# Editing a minibinder against Vibrio CsgE

The target is the curli production assembly/transport component CsgE from Vibrio.

Target sequence: MENGQQLESNDSLNLNDVNGLIIDRTMTGIGSNFYTEFSKYMNESQPDLNENFTVKERATASQGSIITVWHSQKVVYRTTLSPGARQAREKAQAAVATVSNYLLRWKIERLYSDTFDLDHDELQ

Starting binder sequence: SRLRELRDEAQEAYNELDQEYPAVAARVMATGDPEDIRLLREMAGRFAFLDGRLDRLEEEIARQ

Folding the sequences together gives this model.
């Protein structure tokens, strides 16, 4: 008789407890290049990353793809990608700078509105 | 390209804020100066405004 199905630690460790993920939702080779560079530079600049981000890609009528980087339900970086690996890397680096500043704002806003900057507040 | 020019202008304003914010935040973290805290609040509002404007401009561009 097995009831180990009740809850893997996965449910308690679920999305809310698993932090520092950069989720890939890109669809093209150029989008994947952006994701790879973004993830690499994010991990280098934010080794203690506690928040999850998602990289999404949408086609446009004329300019290739729109890349968005999301925190929860909020877009924190947006750019267009044209063909070209150099452009993808440069835009990934710009994205890391923007997302890093967003994280700083996120922390200050929480500190500012309250002393909620405790461990269990990270996933509000 | 009119919509794209507006989008580029809004993006540039966003990037300028992005360049200024870390220095102000560093001062707040180091000293807690009430004027710098007020400045951070003001900048947060400007970020929110530009986020919304960029979202709308993207929708308008996509409709073309």
């Amino acid at each position: 008789m097995e009831n180990g199905q009740q809850l893997e630690s996965n449910d308690s460790l679920n999305l809310n407890d698993v932090n520092g993920l950069i989720i890939d939702r890109t669809m093209t080779g150029i989008g994947s290049n952006f994701y790879t560079e973004f993830s690499k530079y994010m991990n280098e600049s934010q080794p203690d990353l506690n928040e999850n981000f998602t990289v999404k890609e949408r086609a446009t009528a004329s300019q290739g793809s729109i890349i968005t980087v999301w925190h929860s339900q909020k877009v924190v970086y947006r750019t267009t990608l044209s063909p070209g690996a150099r452009q993808a890397r440069e835009k990934a680096q710009a994205a890391v700078a923007t997302v890093s500043n967003y994280l700083l704002r996120w922390k200050i806003e929480r500190l500012y509105s309250d002393t909620f900057d405790l461990d269990h507040d990270e996933l509000q | 390209s009119r919509l794209r020019e507006l989008r580029d202008e809004a993006q540039e304003a966003y990037n300028e804020l992005d360049q200024e914010y870390p220095a102000v935040a560093a001062r707040v973290m180091a000293t807690g100066d009430p004027e710098d805290i007020r400045l951070l609040r003001e900048m947060a509002g400007r970020f929110a405004f530009l986020d919304g404007r960029l979202d709308r401009l993207e929708e308008e561009i996509a409709r073309q």

All structures and binding effects described here are computed predictions, not measurements.

## Round 1: F47E

Q: For binding to CsgE, is the binder's F47E variant an upgrade or a downgrade?

A: A predicted downgrade. The edit trades an aromatic ring on binder helix 2 for a negative charge. Neither version can be placed reliably on the target, so contacts cannot explain the result. The starting design remains the reference, the best design so far and the base for the next edit.

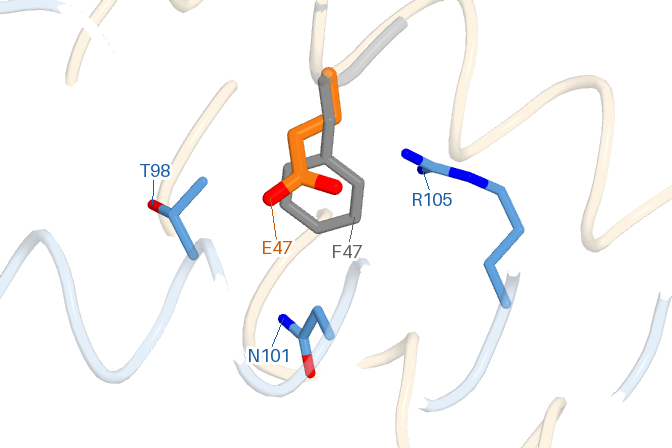
F47E, with the old binder laid onto the new pose, showing the old side chain in gray, the new one in orange and target residues T98, N101 and R105 in blue. Each close-up shows one of several predicted models, with close polar atoms joined by dashes; the text goes by what most predictions agree on, which may be fewer bonds.

## Round 2: D51W

Q: What does D51W do to the strength of the complex?

A: It is predicted to weaken it. A small acid on helix 2 becomes a bulky aromatic residue. The binder's placement is uncertain both before and after, leaving no structural explanation. The reference keeps D51.

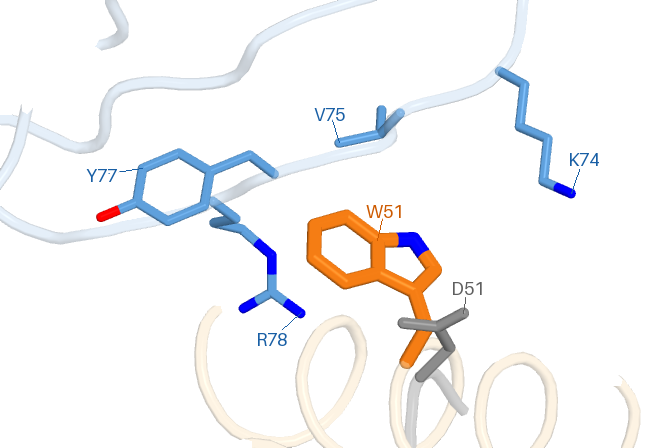
D51W with target residues K74, V75, Y77 and R78.

## Round 3: R41K

Q: Does the R41K variant outperform the reference at binding?

A: Yes, it is predicted to outperform it. This helix 2 edit keeps the positive charge on a slimmer side chain, and the binder now takes a well-defined position on CsgE. K41 itself only grazes target F116, so its own contacts do not account for the gain. R41K is carried forward.

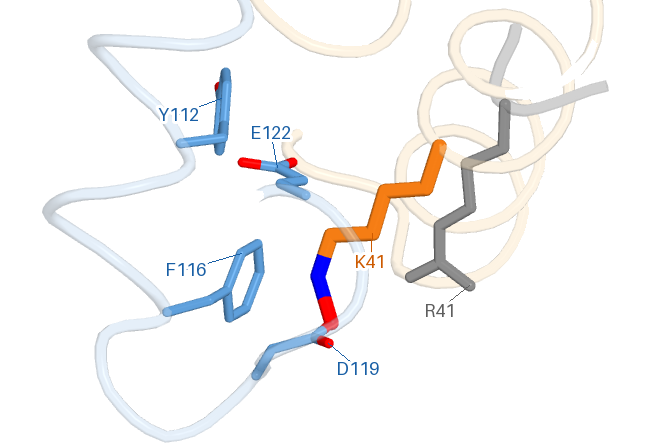
R41K with target residues Y112, F116, D119 and E122.

## Round 4: D18N

Q: Is there any binding benefit from D18N?

A: None. It is a predicted liability. On binder helix 1, D18 rests against target N101, hydrogen bonds to it and forms a salt bridge with target R105. Neutral N18 has only a backbone hydrogen bond with N101.

Packing also shifts: binder A25 replaces P22 against target L104, while binder L40 replaces A25 and M29 against target I108. The looser fit at N101 or this wider rearrangement may explain the drop. The reference keeps D18.

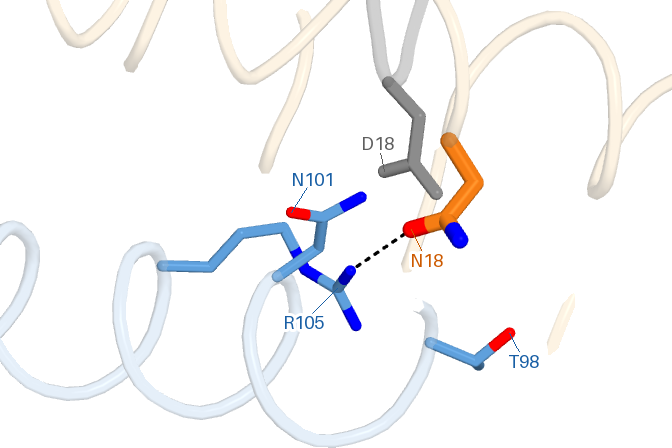
D18N with target residues T98, N101 and R105.

## Round 5: I37L

Q: Should I37L be considered a gain-of-binding variant?

A: Yes, it gains predicted binding. On helix 2, I37 leans against target Y112. Leucine keeps that contact and also reaches target T115, while farther along the helix, binder A62 meets target I66. Isoleucine and leucine are equally large but branch differently, so the gain plausibly comes from shape. I37L joins R41K in the reference.

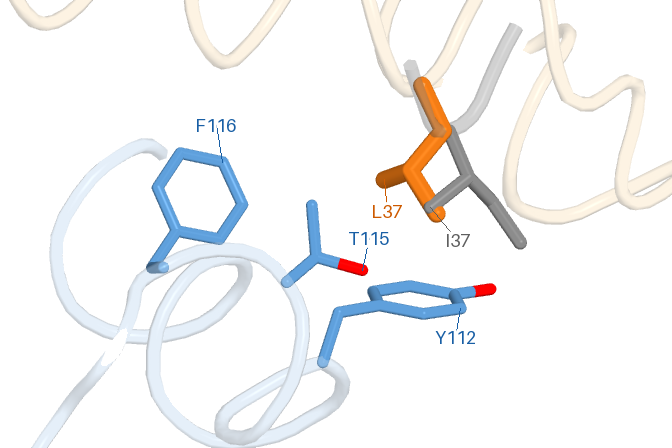
I37L with target residues Y112, T115 and F116.

## Round 6: Y21K

Q: Would ordering Y21K give me a better binder than I have now?

A: No, it is predicted to be a far worse binder. Y21 on helix 1 lies against target L104 and R105. With lysine there, the binder no longer has a reliable placement. Losing a broad aromatic surface and bringing a positive charge near R105 are both likely costs. Y21 stays.

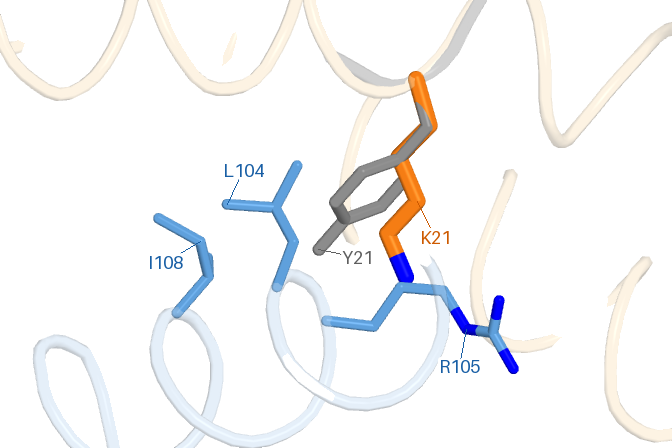
Y21K, with the variant laid onto the earlier design's pose, beside target residues L104, R105 and I108.

## Round 7: D18N

Q: With I37L now in place, is D18N an upgrade or a downgrade for binding?

A: Neither; the prediction is a sideways move. The salt bridge to target R105 disappears again, but this time N18 preserves both the hydrogen bond and the packing with target N101. Set beside round 4, this suggests that the fit against N101 matters more than the charge. The reference is unchanged.

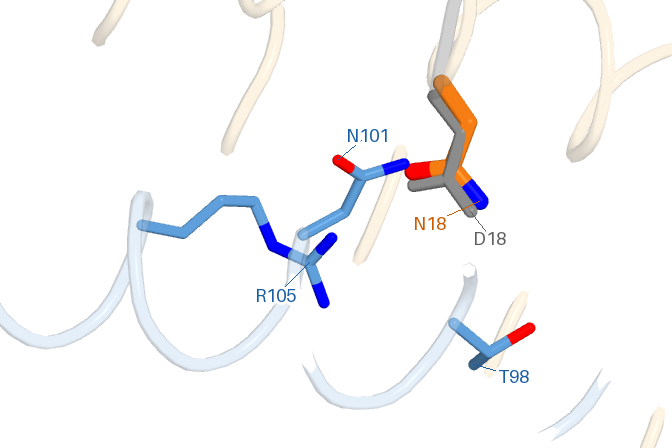
D18N beside target residues T98, N101 and R105.

## Round 8: E58F

Q: What does E58F do to the strength of the complex?

A: It greatly strengthens the modelled complex. Near the end of helix 2, E58 touches only target R78. Phenylalanine spreads across I66, R78 and T79 on the target's strands. Around it, binder D51 gains a salt bridge to R78, binder L54 settles against the same arginine, and binder I61 meets target Q63, although binder A62 leaves I66.

An acid might seem the natural partner for arginine, but a ring can cover both its long side chain and the hydrophobic isoleucine nearby, which probably explains the gain. E58F is carried forward.

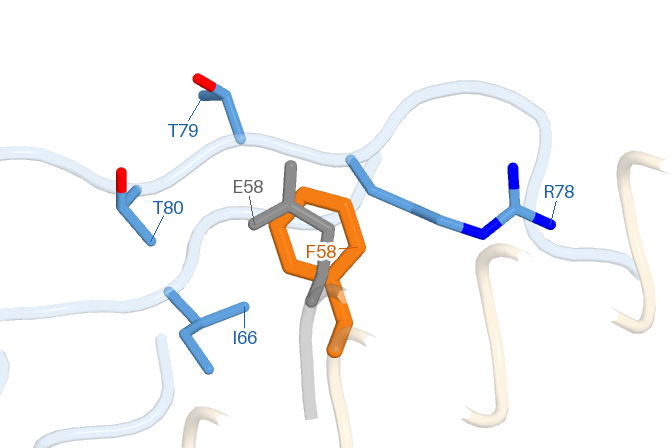
E58F with target residues I66, R78, T79 and T80.

## Round 9: F58R

Q: Does the F58R variant outperform the reference at binding?

A: No, it is predicted to underperform by a wide margin. The new arginine still touches target R78, putting like charges close together, and no longer reaches target I66 or T79. Binder D51 and L54 lose their contacts with R78, and binder E59 loses its salt bridge to target R58. Repulsion and lost hydrophobic packing probably both contribute. F58 stays.

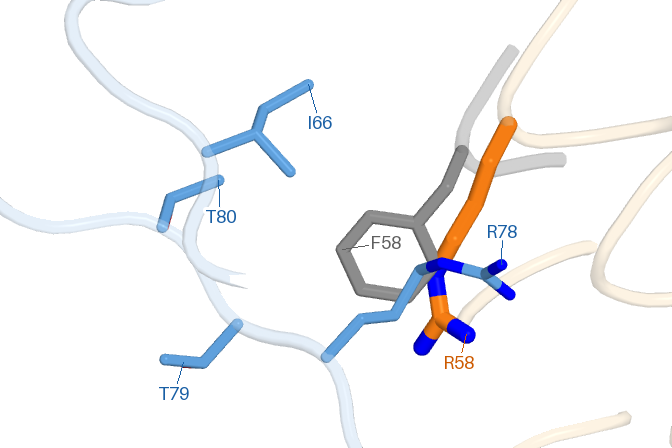
F58R with target residues I66, R78, T79 and T80.

## Round 10: V28W

Q: Is there any binding benefit from V28W?

A: No predicted benefit, and no harm. V28 on helix 1 touches target Y112, and the larger tryptophan extends to target I108 and L111 too. Binder Y21 picks up I108, and binder K41 picks up Y112. However, binder A25, L37 and A44 part from target L104, T115 and F116, respectively. The gains and losses may simply cancel, and the reference keeps V28.

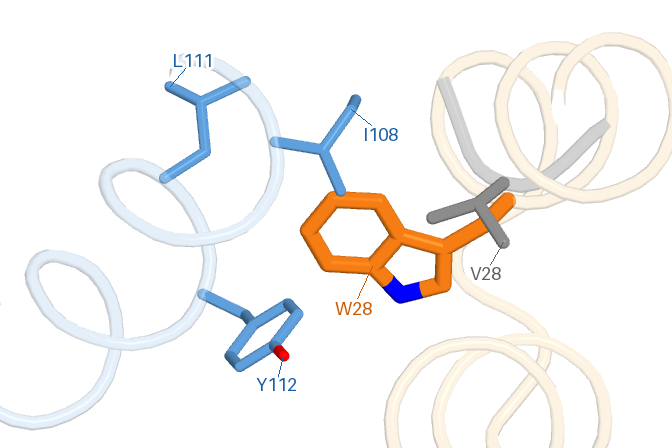
V28W with target residues I108, L111 and Y112.

## Round 11: D18L

Q: Should D18L be considered a gain-of-binding variant?

A: No, its computed effect on binding is neutral. Leucine gives up the salt bridge to target R105, but stays against target N101, makes a backbone hydrogen bond with it and adds contact with target T98. Again, the charge appears dispensable when packing against N101 survives. D18 is retained.

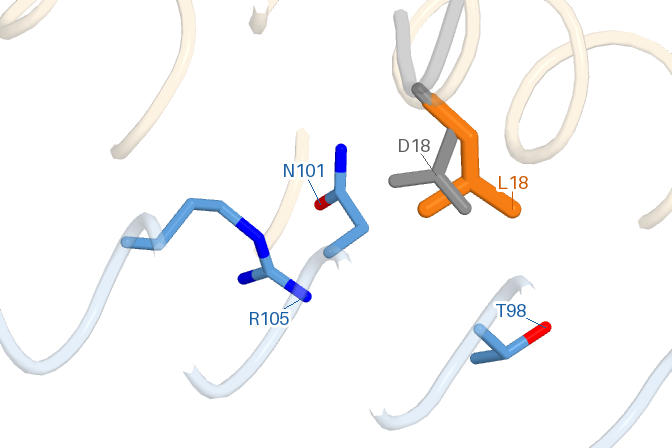
D18L with target residues T98, N101 and R105.

## Round 12: D55Y

Q: Would ordering D55Y give me a better binder than I have now?

A: No, the prediction is an equivalent binder. D55 on helix 2 forms a salt bridge with target R78, whereas tyrosine only brushes it. Binder L54 also slips away from R78. Neither contact seems essential, perhaps because binder D51 and F58 still engage that arginine. The reference keeps D55.

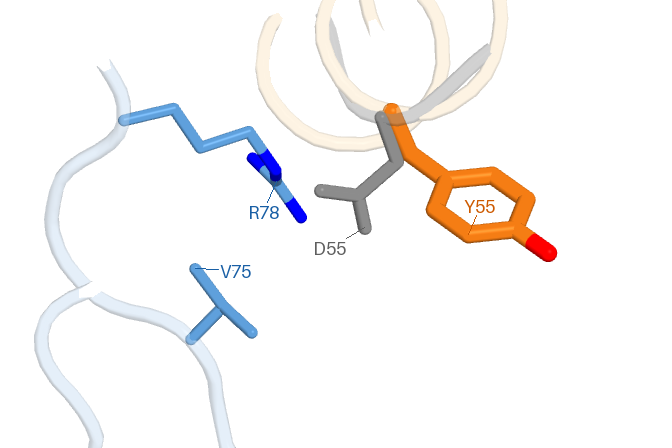
D55Y with target residues V75 and R78.

## Round 13: D55E

Q: For binding to CsgE, is D55E an upgrade or a downgrade?

A: Neither; predicted binding is about the same. Glutamate carries the same charge on a longer side chain, yet the salt bridge to target R78 fades to a glancing contact. Binder L54 leaves R78, and binder A25 leaves target L104. With such different replacements tolerated, position 55 looks permissive. The edit is not kept.

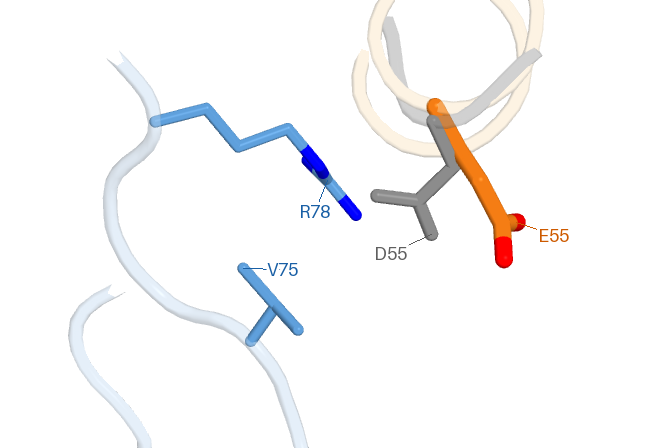
D55E with target residues V75 and R78.

## Round 14: P22Y

Q: What does P22Y do to the strength of the complex?

A: Nothing notable is predicted. Proline and tyrosine both sit against target L104 from helix 1. Replacing proline often steadies a helix, but here binder Y21 loses contact with L104 and binder M29 with target I108, which may offset any benefit. P22 stays.

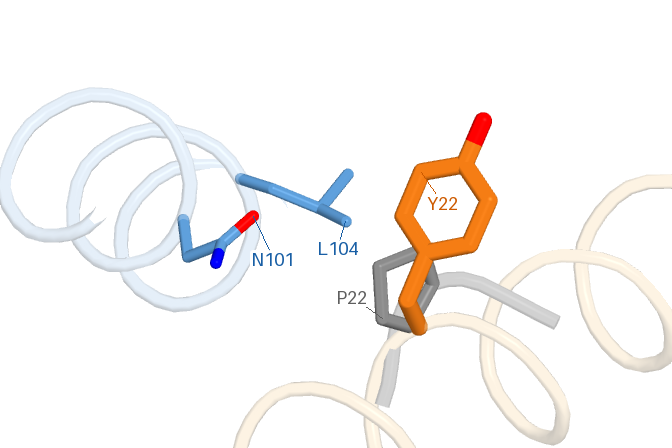
P22Y with target residues N101 and L104.

## Round 15: Q64N

Q: Does the Q64N variant outperform the reference at binding?

A: No, they are expected to perform alike. Q64, in the binder's terminal loop, makes a backbone hydrogen bond with target S62 and rests on target Q63. The shorter asparagine merely skims target A61 and S62. Binder I61 also loses Q63, but a new hydrogen bond between the backbones of binder A62 and target A61 may compensate. The reference keeps Q64.

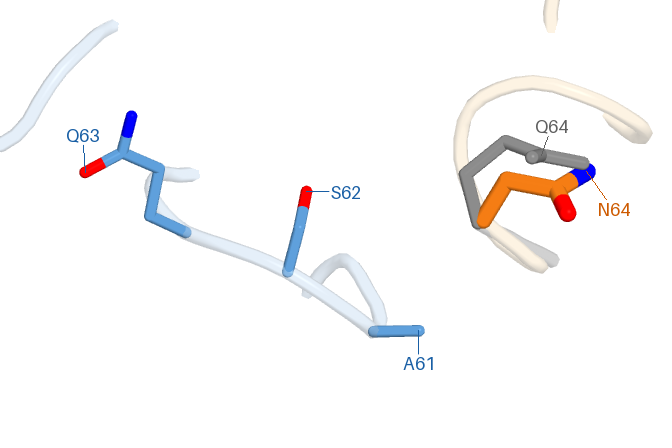
Q64N with target residues A61, S62 and Q63.

## Round 16: F47Y

Q: Is there any binding benefit from F47Y?

A: Neither benefit nor harm is predicted. Both rings lie against target R105 from helix 2, and tyrosine's added hydroxyl finds no new partner. Since glutamate fares worse here in round 1, the ring may be the useful feature, though that comparison lacks a reliable structure. F47 stays.

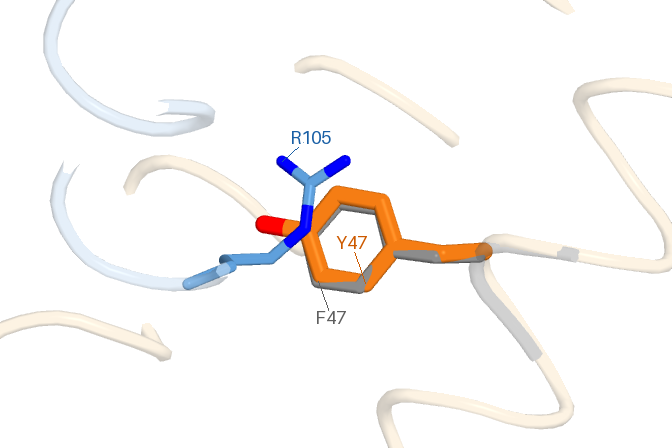
F47Y with target residue R105.

## The final design: I37L+R41K+E58F

The best design overall carries I37L+R41K+E58F. It is predicted to bind far better than the start, with a confidently modelled interface.

Final binder sequence: SRLRELRDEAQEAYNELDQEYPAVAARVMATGDPEDLRLLKEMAGRFAFLDGRLDRLFEEIARQ

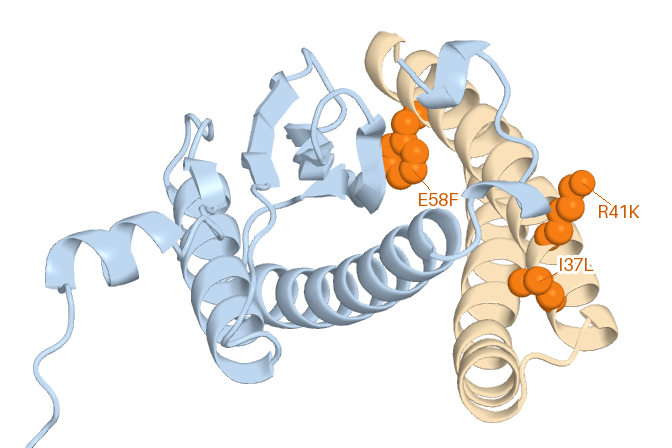
The whole final complex, with the target in pale blue, the binder in pale orange and the side chains changed by I37L+R41K+E58F as orange spheres.

## What CsgE wants from a binder

The predictions favor aromatic side chains on both the strand and helix surfaces of the site. On the strands, binder F58 covers target I66, R78 and T79, supported by salt bridges from binder D51 to target K74 and R78. On the helix, binder Y21 covers target L104 and R105, and either phenylalanine or tyrosine at binder position 47 suits that same arginine.

Near target Y112 and T115, the predictions favor leucine at binder position 37 and lysine at 41, although the reason for the lysine preference is unclear. Binder position 18 seems to need a close fit against target N101 more than a negative charge. Binder positions 22, 28, 55 and 64 accept the replacements tried without improving.

The edits most worth avoiding swap the ring at binder position 21 or 58 for a positive charge beside a target arginine. F47E and D51W are also disfavored, at least in the starting design. Overall, the predictions favor a binder that lays rings against CsgE's arginines and their hydrophobic neighbors, while some of the surrounding salt bridges can be spared.